# Side-chain edits in a nanobody against a Stage 0 sporulation protein A homolog

A loop phenylalanine, with its backbone open to hydrogen bonding and nonpolar helix residues nearby, marked the site on the target, a Stage 0 sporulation protein A homolog from Thermoanaerobacteraceae. The binder was a nanobody of 125 residues. All structures and all changes in binding were computed, and none was checked by experiment.

Target sequence: MSKILVVDDNKGICNLIEEIFRIDGHEVRSYTDISHFMEEIEDFVPDVGIFDLSMAKDMVKIINKVKRIHPNMKGIVMSADEPTEPLKNLPFIAKPFDILELKKLVYENLKQEMAV

Starting nanobody: QVQLVETGGGLVQPGGSLRLSCTASGFELYVAMSNWVRQAPGKGLEWLSGITGWLGLTYYADSVKGRFTISRDNAKNTLYLQMNSLQPDDTAVYFCAKSMIYVTSSGVVTPMDIWGQGTQVTVSS

Here is the predicted structure of the unmutated complex.
């Protein structure tokens, strides 16, 4: 199964995303704190990363750094507004959204085809 | 067409037990959060219990915790509420309801969007 990273400062959102993917047998790590996340990211090789763009002012730079550390990771952005450069090319989901739409988007970005 | 249908209500004596069923059609219960809600005569709606669609985590209102048990049978697409130690103030119309699960900027919200017609439970000697 796949490895999924979630970075969002809302613990409820992290818990929900952990739940929906762990039931399908995926390994999920979530972080509500950027500093804690950056300390651990080299120890976890995600297939997909799901990032809340509003979590930090410099979230664009953080996402780009993570992609350099893990170049095979597929990034997905959660945001209230459409991303601007350089994140414009990443898959994006606008808040508010139905959790099933996120699940569909993640599976579209994984190597394996998973039924919804 | 999405539908929920409750069954299993009736008359029961105080201290008795009853099991309600709620059968879903047009969607799978395991992809949604499912809930039991009741409305006593002359009162508003009271949420009782919920079960998440993914891990099947269960949640209860304090008023029913320890007496009521929510469960789900995915093969039958049916939600259950086992009610034990029933008392007269449990008399109500009992509804099952499906929640959407939305991620918002301020957190997770689960508005109930699909409701059954309800089943009457009466606890009386």
């Amino acid at each position: 199964m796949s490895k999924i990273l979630v970075v969002d400062d809302n613990k409820g959102i992290c818990n929900l995303i952990e739940e929906i993917f762990r039931i399908d047998g995926h390994e999920v790590r979530s972080y509500t704190d950027i500093s804690h996340f950056m300390e651990e990211i080299e120890d976890f090789v995600p297939d997909v990363g799901i990032f809340d763009l509003s979590m930090a002012k410099d979230m664009v730079k953080i996402i780009n750094k993570v992609k350099r550390i893990h170049p095979n990771m597929k990034g997905i952005v959660m945001s209230a507004d459409e991303p601007t450069e350089p994140l414009k090319n990443l898959p994006f989901i606008a808040k508010p959204f139905d959790i099933l739409e996120l699940k569909k988007l993640v599976y579209e970005n994984l190597k394996q085809e998973m039924a919804v | 067409q999405v539908q929920l249908v409750e069954t299993g209500g009736g008359l029961v004596q105080p201290g008795g037990s009853l099991r309600l069923s709620c059968t879903a059609s047009g969607f799978e219960l395991y992809v949604a959060m499912s809930n039991w809600v009741r409305q006593a005569p002359g009162k508003g709606l009271e949420w009782l219990s919920g079960i998440t669609g993914w891990l099947g985590l269960t949640y209860y209102a304090d008023s029913v915790k320890g007496r009521f048990t929510i469960s789900r049978d995915n093969a039958k697409n049916t939600l259950y509420l086992q009610m034990n130690s029933l008392q007269p103030d449990d008399t109500a119309v009992y509804f099952c309801a499906k929640s959407m699960i939305y991620v918002t900027s301020s957190g997770v919200v689960t508005p109930m969007d699909i409701w059954g017609q309800g089943t009457q439970v009466t606890v009386s000697s």

Numbering ran sequentially along each chain and followed no antibody scheme. In the starting model, the binder's CDR3 loop lay along the target segment around Phe97. Binder Val103 was hydrogen bonded backbone to backbone with target Phe97, as was binder Ile101 with target Ile99. From CDR2, Trp54 and Leu55 rested against the target helix bearing Glu19, Ile20 and Ile23.

Candidate 1. The edit was valine 103 to leucine, and predicted binding weakened relative to the starting design. The CDR3 valine had fitted against target Ile13 and Phe97, while the leucine variant could not be placed reliably. Leucine is equally nonpolar but longer and branched farther from the backbone, so shape probably mattered here.

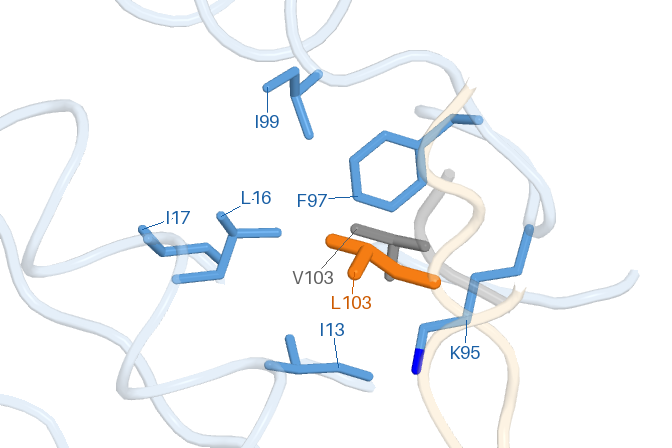
Valine 103 to leucine, with the old side chain in gray, the new one in orange, and target residues including Ile13, Phe97 and Ile99 in blue. Here and below, any dashes link polar atoms that lie close in one sampled model; the text follows the consensus of the predictions, so the two can differ.

Candidate 2. Applied to the starting design, valine 103 to tryptophan was predicted to be highly detrimental to binding. No trustworthy bound arrangement emerged. An indole ring was probably too large for the space beside target Ile13 and Phe97, and making room for it could have pulled apart the backbone hydrogen bond.

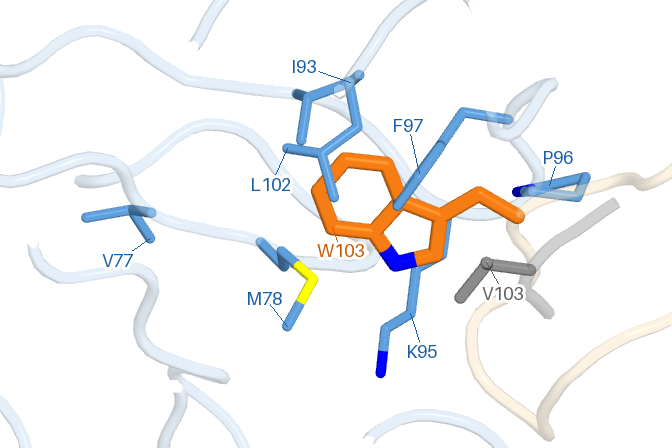
Valine 103 to tryptophan, laid onto the earlier design's pose, with target residues including Lys95, Pro96 and Phe97.

Candidate 3. After the edit of valine 108 to threonine, the binder was expected to hold the target more loosely than the starting design did. Val108, in CDR3, had leaned on Ile13 and Leu16 of the target helix. The variant's placement was uncertain, but threonine nearly matches valine in shape, which suggested a cost for putting a hydroxyl against nonpolar side chains.

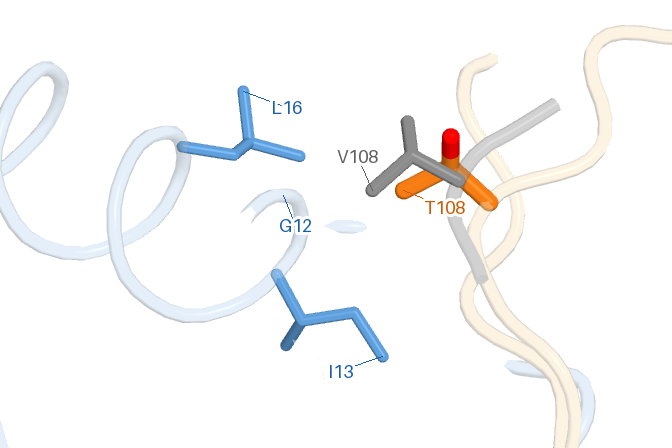
Valine 108 to threonine, with target Gly12, Ile13 and Leu16.

Candidate 4. With tryptophan 54 changed to leucine, the binder's predicted hold stayed about the same. The CDR2 tryptophan had spanned target Ile20, Ile23 and Leu100, whereas leucine reached only Ile23. The contacts did not explain why the smaller footprint cost so little. The edit was not kept.

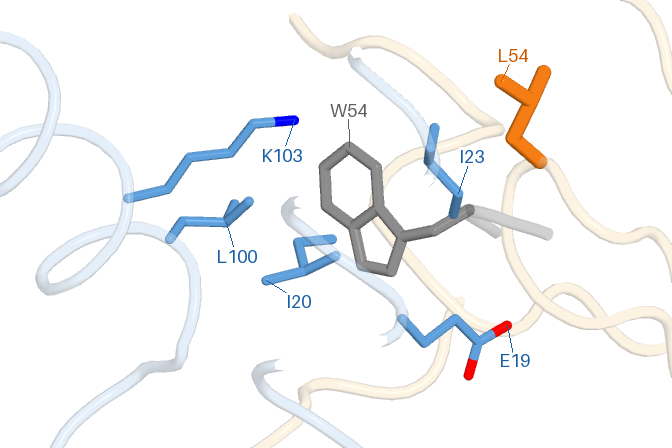
Tryptophan 54 to leucine, with target residues including Ile20, Ile23 and Leu100.

Candidate 5. For valine 103 to methionine, computed binding was much weaker than for the starting design. The valine's fit against target Ile13 and Phe97 gave way to a poorly defined complex. Methionine is flexible and nonpolar, so its result, alongside those for leucine and tryptophan, pointed to a need for a short side chain. Valine's branching at the beta carbon may also have favored an extended backbone.

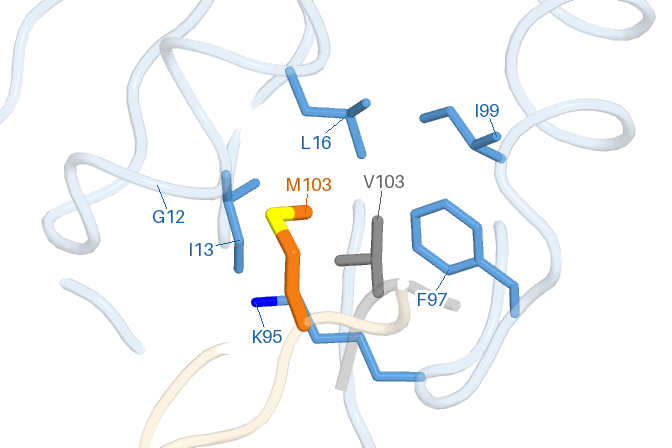
Valine 103 to methionine, superimposed on the earlier design's pose, with target residues including Ile13, Leu16 and Phe97.

Candidate 6. In this binder, tyrosine 102 to histidine was predicted to be detrimental to binding. The CDR3 tyrosine had lain against Phe97 and Asp98 of the target loop. The histidine model was too uncertain to read contacts from, though a smaller, more polar ring would plausibly have covered that surface less well.

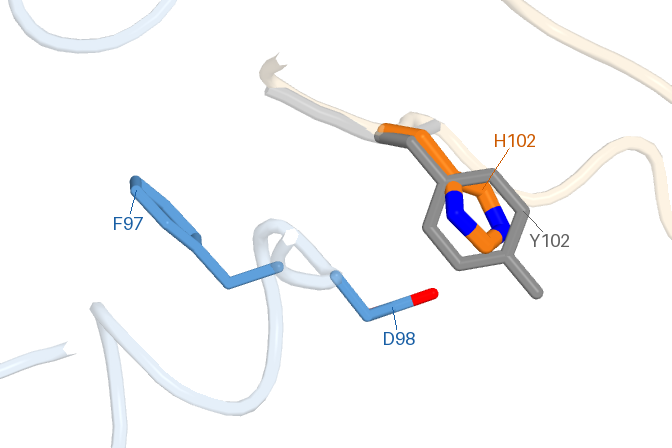
Tyrosine 102 to histidine, with target Phe97 and Asp98.

Candidate 7. After threonine 104 was changed to glutamate, the modelled binder held on more loosely than the starting design, which remained the best design so far. Thr104, in CDR3, had touched target Pro96, and no dependable placement was found for the variant. A long, charged side chain may have been a poor match for the proline ring.

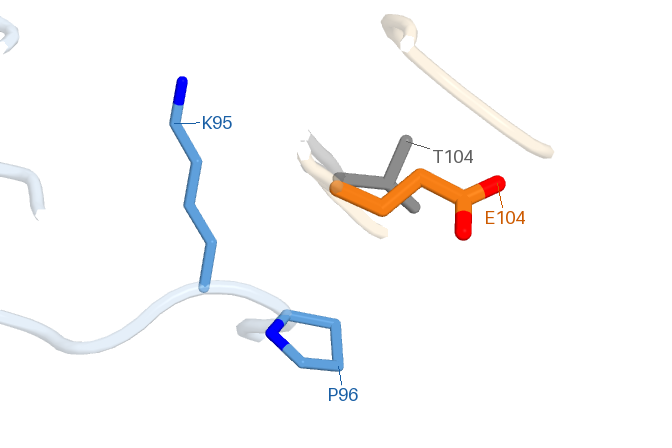
Threonine 104 to glutamate, with target Lys95 and Pro96.

Candidate 8. With isoleucine 101 changed to tyrosine, the binder's predicted hold tightened. Like the isoleucine, this CDR3 tyrosine met target Leu16 and Ile99 and shared a backbone hydrogen bond with Ile99. New contacts appeared elsewhere: binder Trp54 with target Leu16, binder Met100 with target Asp98, and binder Tyr102 with target Pro96. The broad ring may have covered the nonpolar patch more fully and helped its neighbors settle. This candidate became the best design so far.

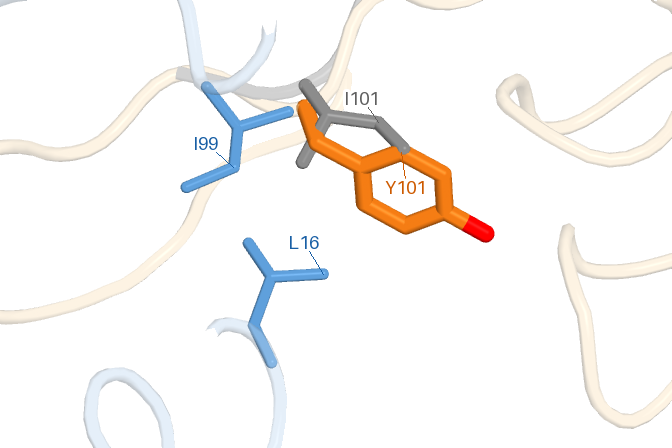
Isoleucine 101 to tyrosine, with target Leu16 and Ile99.

Candidate 9. The edit was valine 103 to tryptophan, now alongside Tyr101, and predicted binding weakened sharply relative to the best design so far. Here the valine had nestled against target Ile13, Phe97 and Ile99, still bonded to the Phe97 backbone. The variant again lacked a credible bound position, suggesting that Tyr101 had opened no room for a large ring.

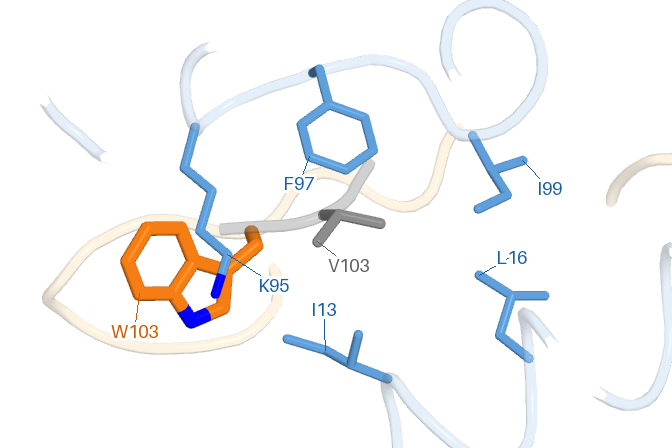
Valine 103 to tryptophan, laid onto the earlier design's pose, with target residues including Ile13, Phe97 and Ile99.

Candidate 10. Applied to the best design so far, tryptophan 54 to isoleucine was predicted to harm binding. The tryptophan had covered target Leu16, Ile20 and Ile23. Isoleucine kept Ile23 and touched Glu19 but missed Leu16 and Ile20. Trading nonpolar partners for a charged one probably suited this hydrocarbon side chain poorly.

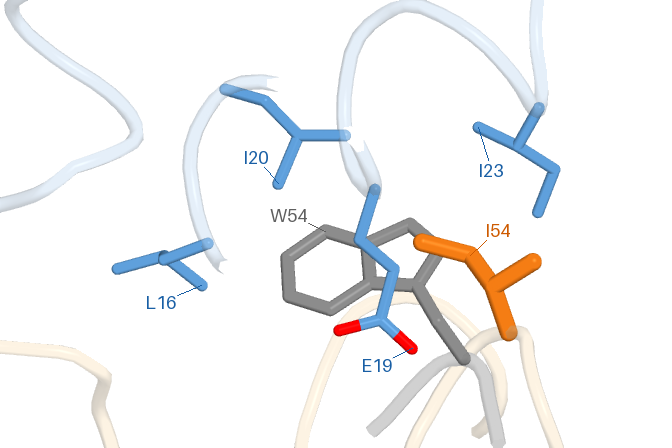
Tryptophan 54 to isoleucine, with target Leu16, Glu19, Ile20 and Ile23.

Candidate 11. After the edit of threonine 104 to valine, the binder was expected to hold on far more loosely than the best design so far. The threonine had sat against target Pro96, while the valine variant had no well-defined position. Valine only replaces a hydroxyl with a methyl, and the proline contact did not explain so large an effect. Taken with glutamate, it hinted that the loop preferred a small polar residue here.

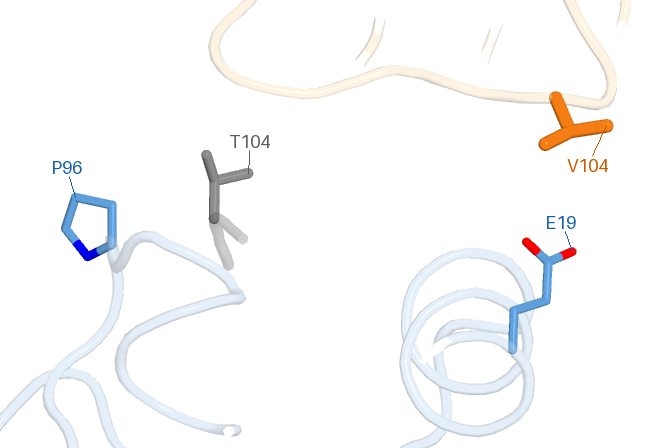
Threonine 104 to valine, superimposed on the earlier design's pose, with target Glu19 and Pro96.

Candidate 12. With valine 108 changed to tyrosine, the binder's computed hold loosened. The tyrosine kept target Leu16 but touched Gly12 in place of Ile13. Elsewhere, binder Trp54 parted from target Leu16, binder Tyr102 from target Asp98, and binder Thr104 from target Pro96. These scattered losses suggested that the bulky ring had shifted the binder on the site.

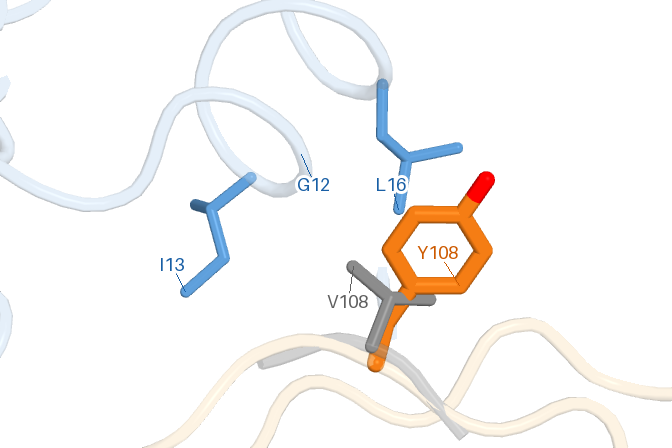
Valine 108 to tyrosine, with target Gly12, Ile13 and Leu16.

Candidate 13. For tryptophan 54 to leucine, this time with Tyr101 present, predicted binding weakened relative to the best design so far. Leucine kept target Ile23, gave up Leu16 and Ile20, and met Glu19 through packing and a backbone hydrogen bond. Binder Leu55 exchanged its packing against Glu19 for a backbone hydrogen bond to it. The same edit had been about neutral in candidate 4, so the tryptophan's value seemed to depend on its surroundings, perhaps on its reach to Leu16 in this design.

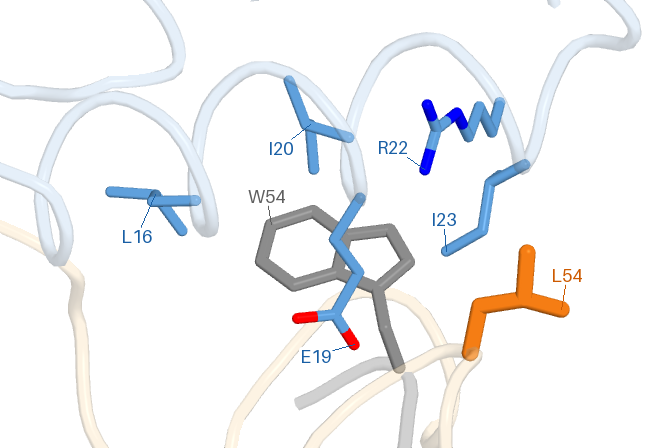
Tryptophan 54 to leucine, with target residues including Leu16, Glu19, Ile20 and Ile23.

Candidate 14. Applied to the best design so far, methionine 100 to threonine was predicted to benefit binding. Both side chains at this CDR3 position touched target Asp98, and binder Tyr102 lost its contact with target Pro96, so the contacts did not account for the gain. A short polar residue may simply have been a better neighbor for a carboxylate. Thr100 was carried forward with Tyr101.

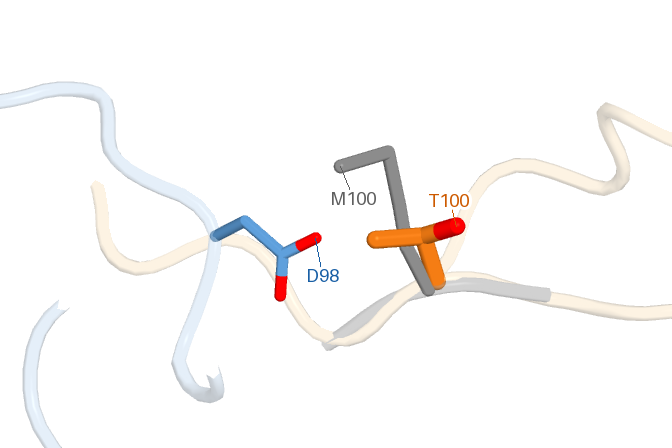
Methionine 100 to threonine, with target Asp98.

Candidate 15. After valine 31 was changed to aspartate, the modelled binder held the target more tightly than the best design so far. This CDR1 residue touched target Leu100 before and after, which left the gain unexplained. The new negative charge might have been attracted to nearby target Lys103, although no salt bridge was identified. The edit was kept.

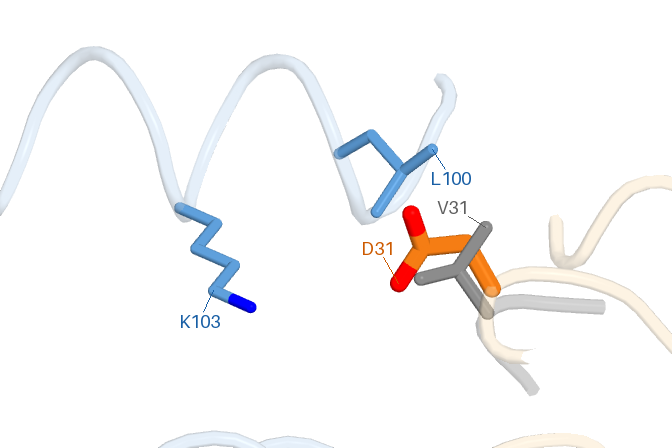
Valine 31 to aspartate, with target Leu100 and Lys103.

The best design overall was candidate 15, which combined isoleucine 101 to tyrosine, methionine 100 to threonine and valine 31 to aspartate. Its predicted binding ranked far above that of the start, and its interface was modelled with confidence.

Final nanobody: QVQLVETGGGLVQPGGSLRLSCTASGFELYDAMSNWVRQAPGKGLEWLSGITGWLGLTYYADSVKGRFTISRDNAKNTLYLQMNSLQPDDTAVYFCAKSTYYVTSSGVVTPMDIWGQGTQVTVSS

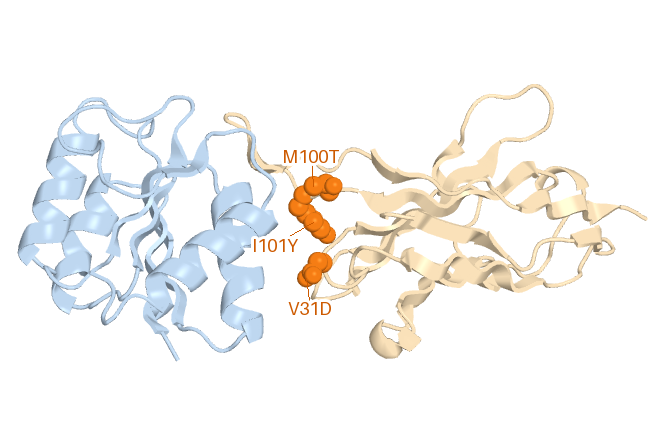
The whole final complex, with the target in pale blue, the binder in pale orange, and the changed side chains Asp31, Thr100 and Tyr101 as orange spheres.

The predictions favored a binder whose CDR3 paired backbone to backbone with target Phe97 and Ile99 while its side chains covered Ile13 and Leu16. That meant a broad tyrosine at binder position 101 and compact, nonpolar valines at 103 and 108. Along the target loop, they favored tyrosine at binder position 102 and small, polar threonines at 100 and 104. Outside CDR3, they preferred tryptophan at 54, over target Ile20 and Ile23, and aspartate at 31, beside target Leu100. Binder Leu55 and Ser106 made backbone hydrogen bonds with target Glu19 and Asn10, respectively, but were never varied.

The predictions argued most strongly against tryptophan or methionine at binder position 103 and valine at 104. They also disfavored leucine at 103, glutamate at 104, histidine at 102, added polarity or bulk at 108 and, once Tyr101 was present, a smaller aliphatic side chain at 54.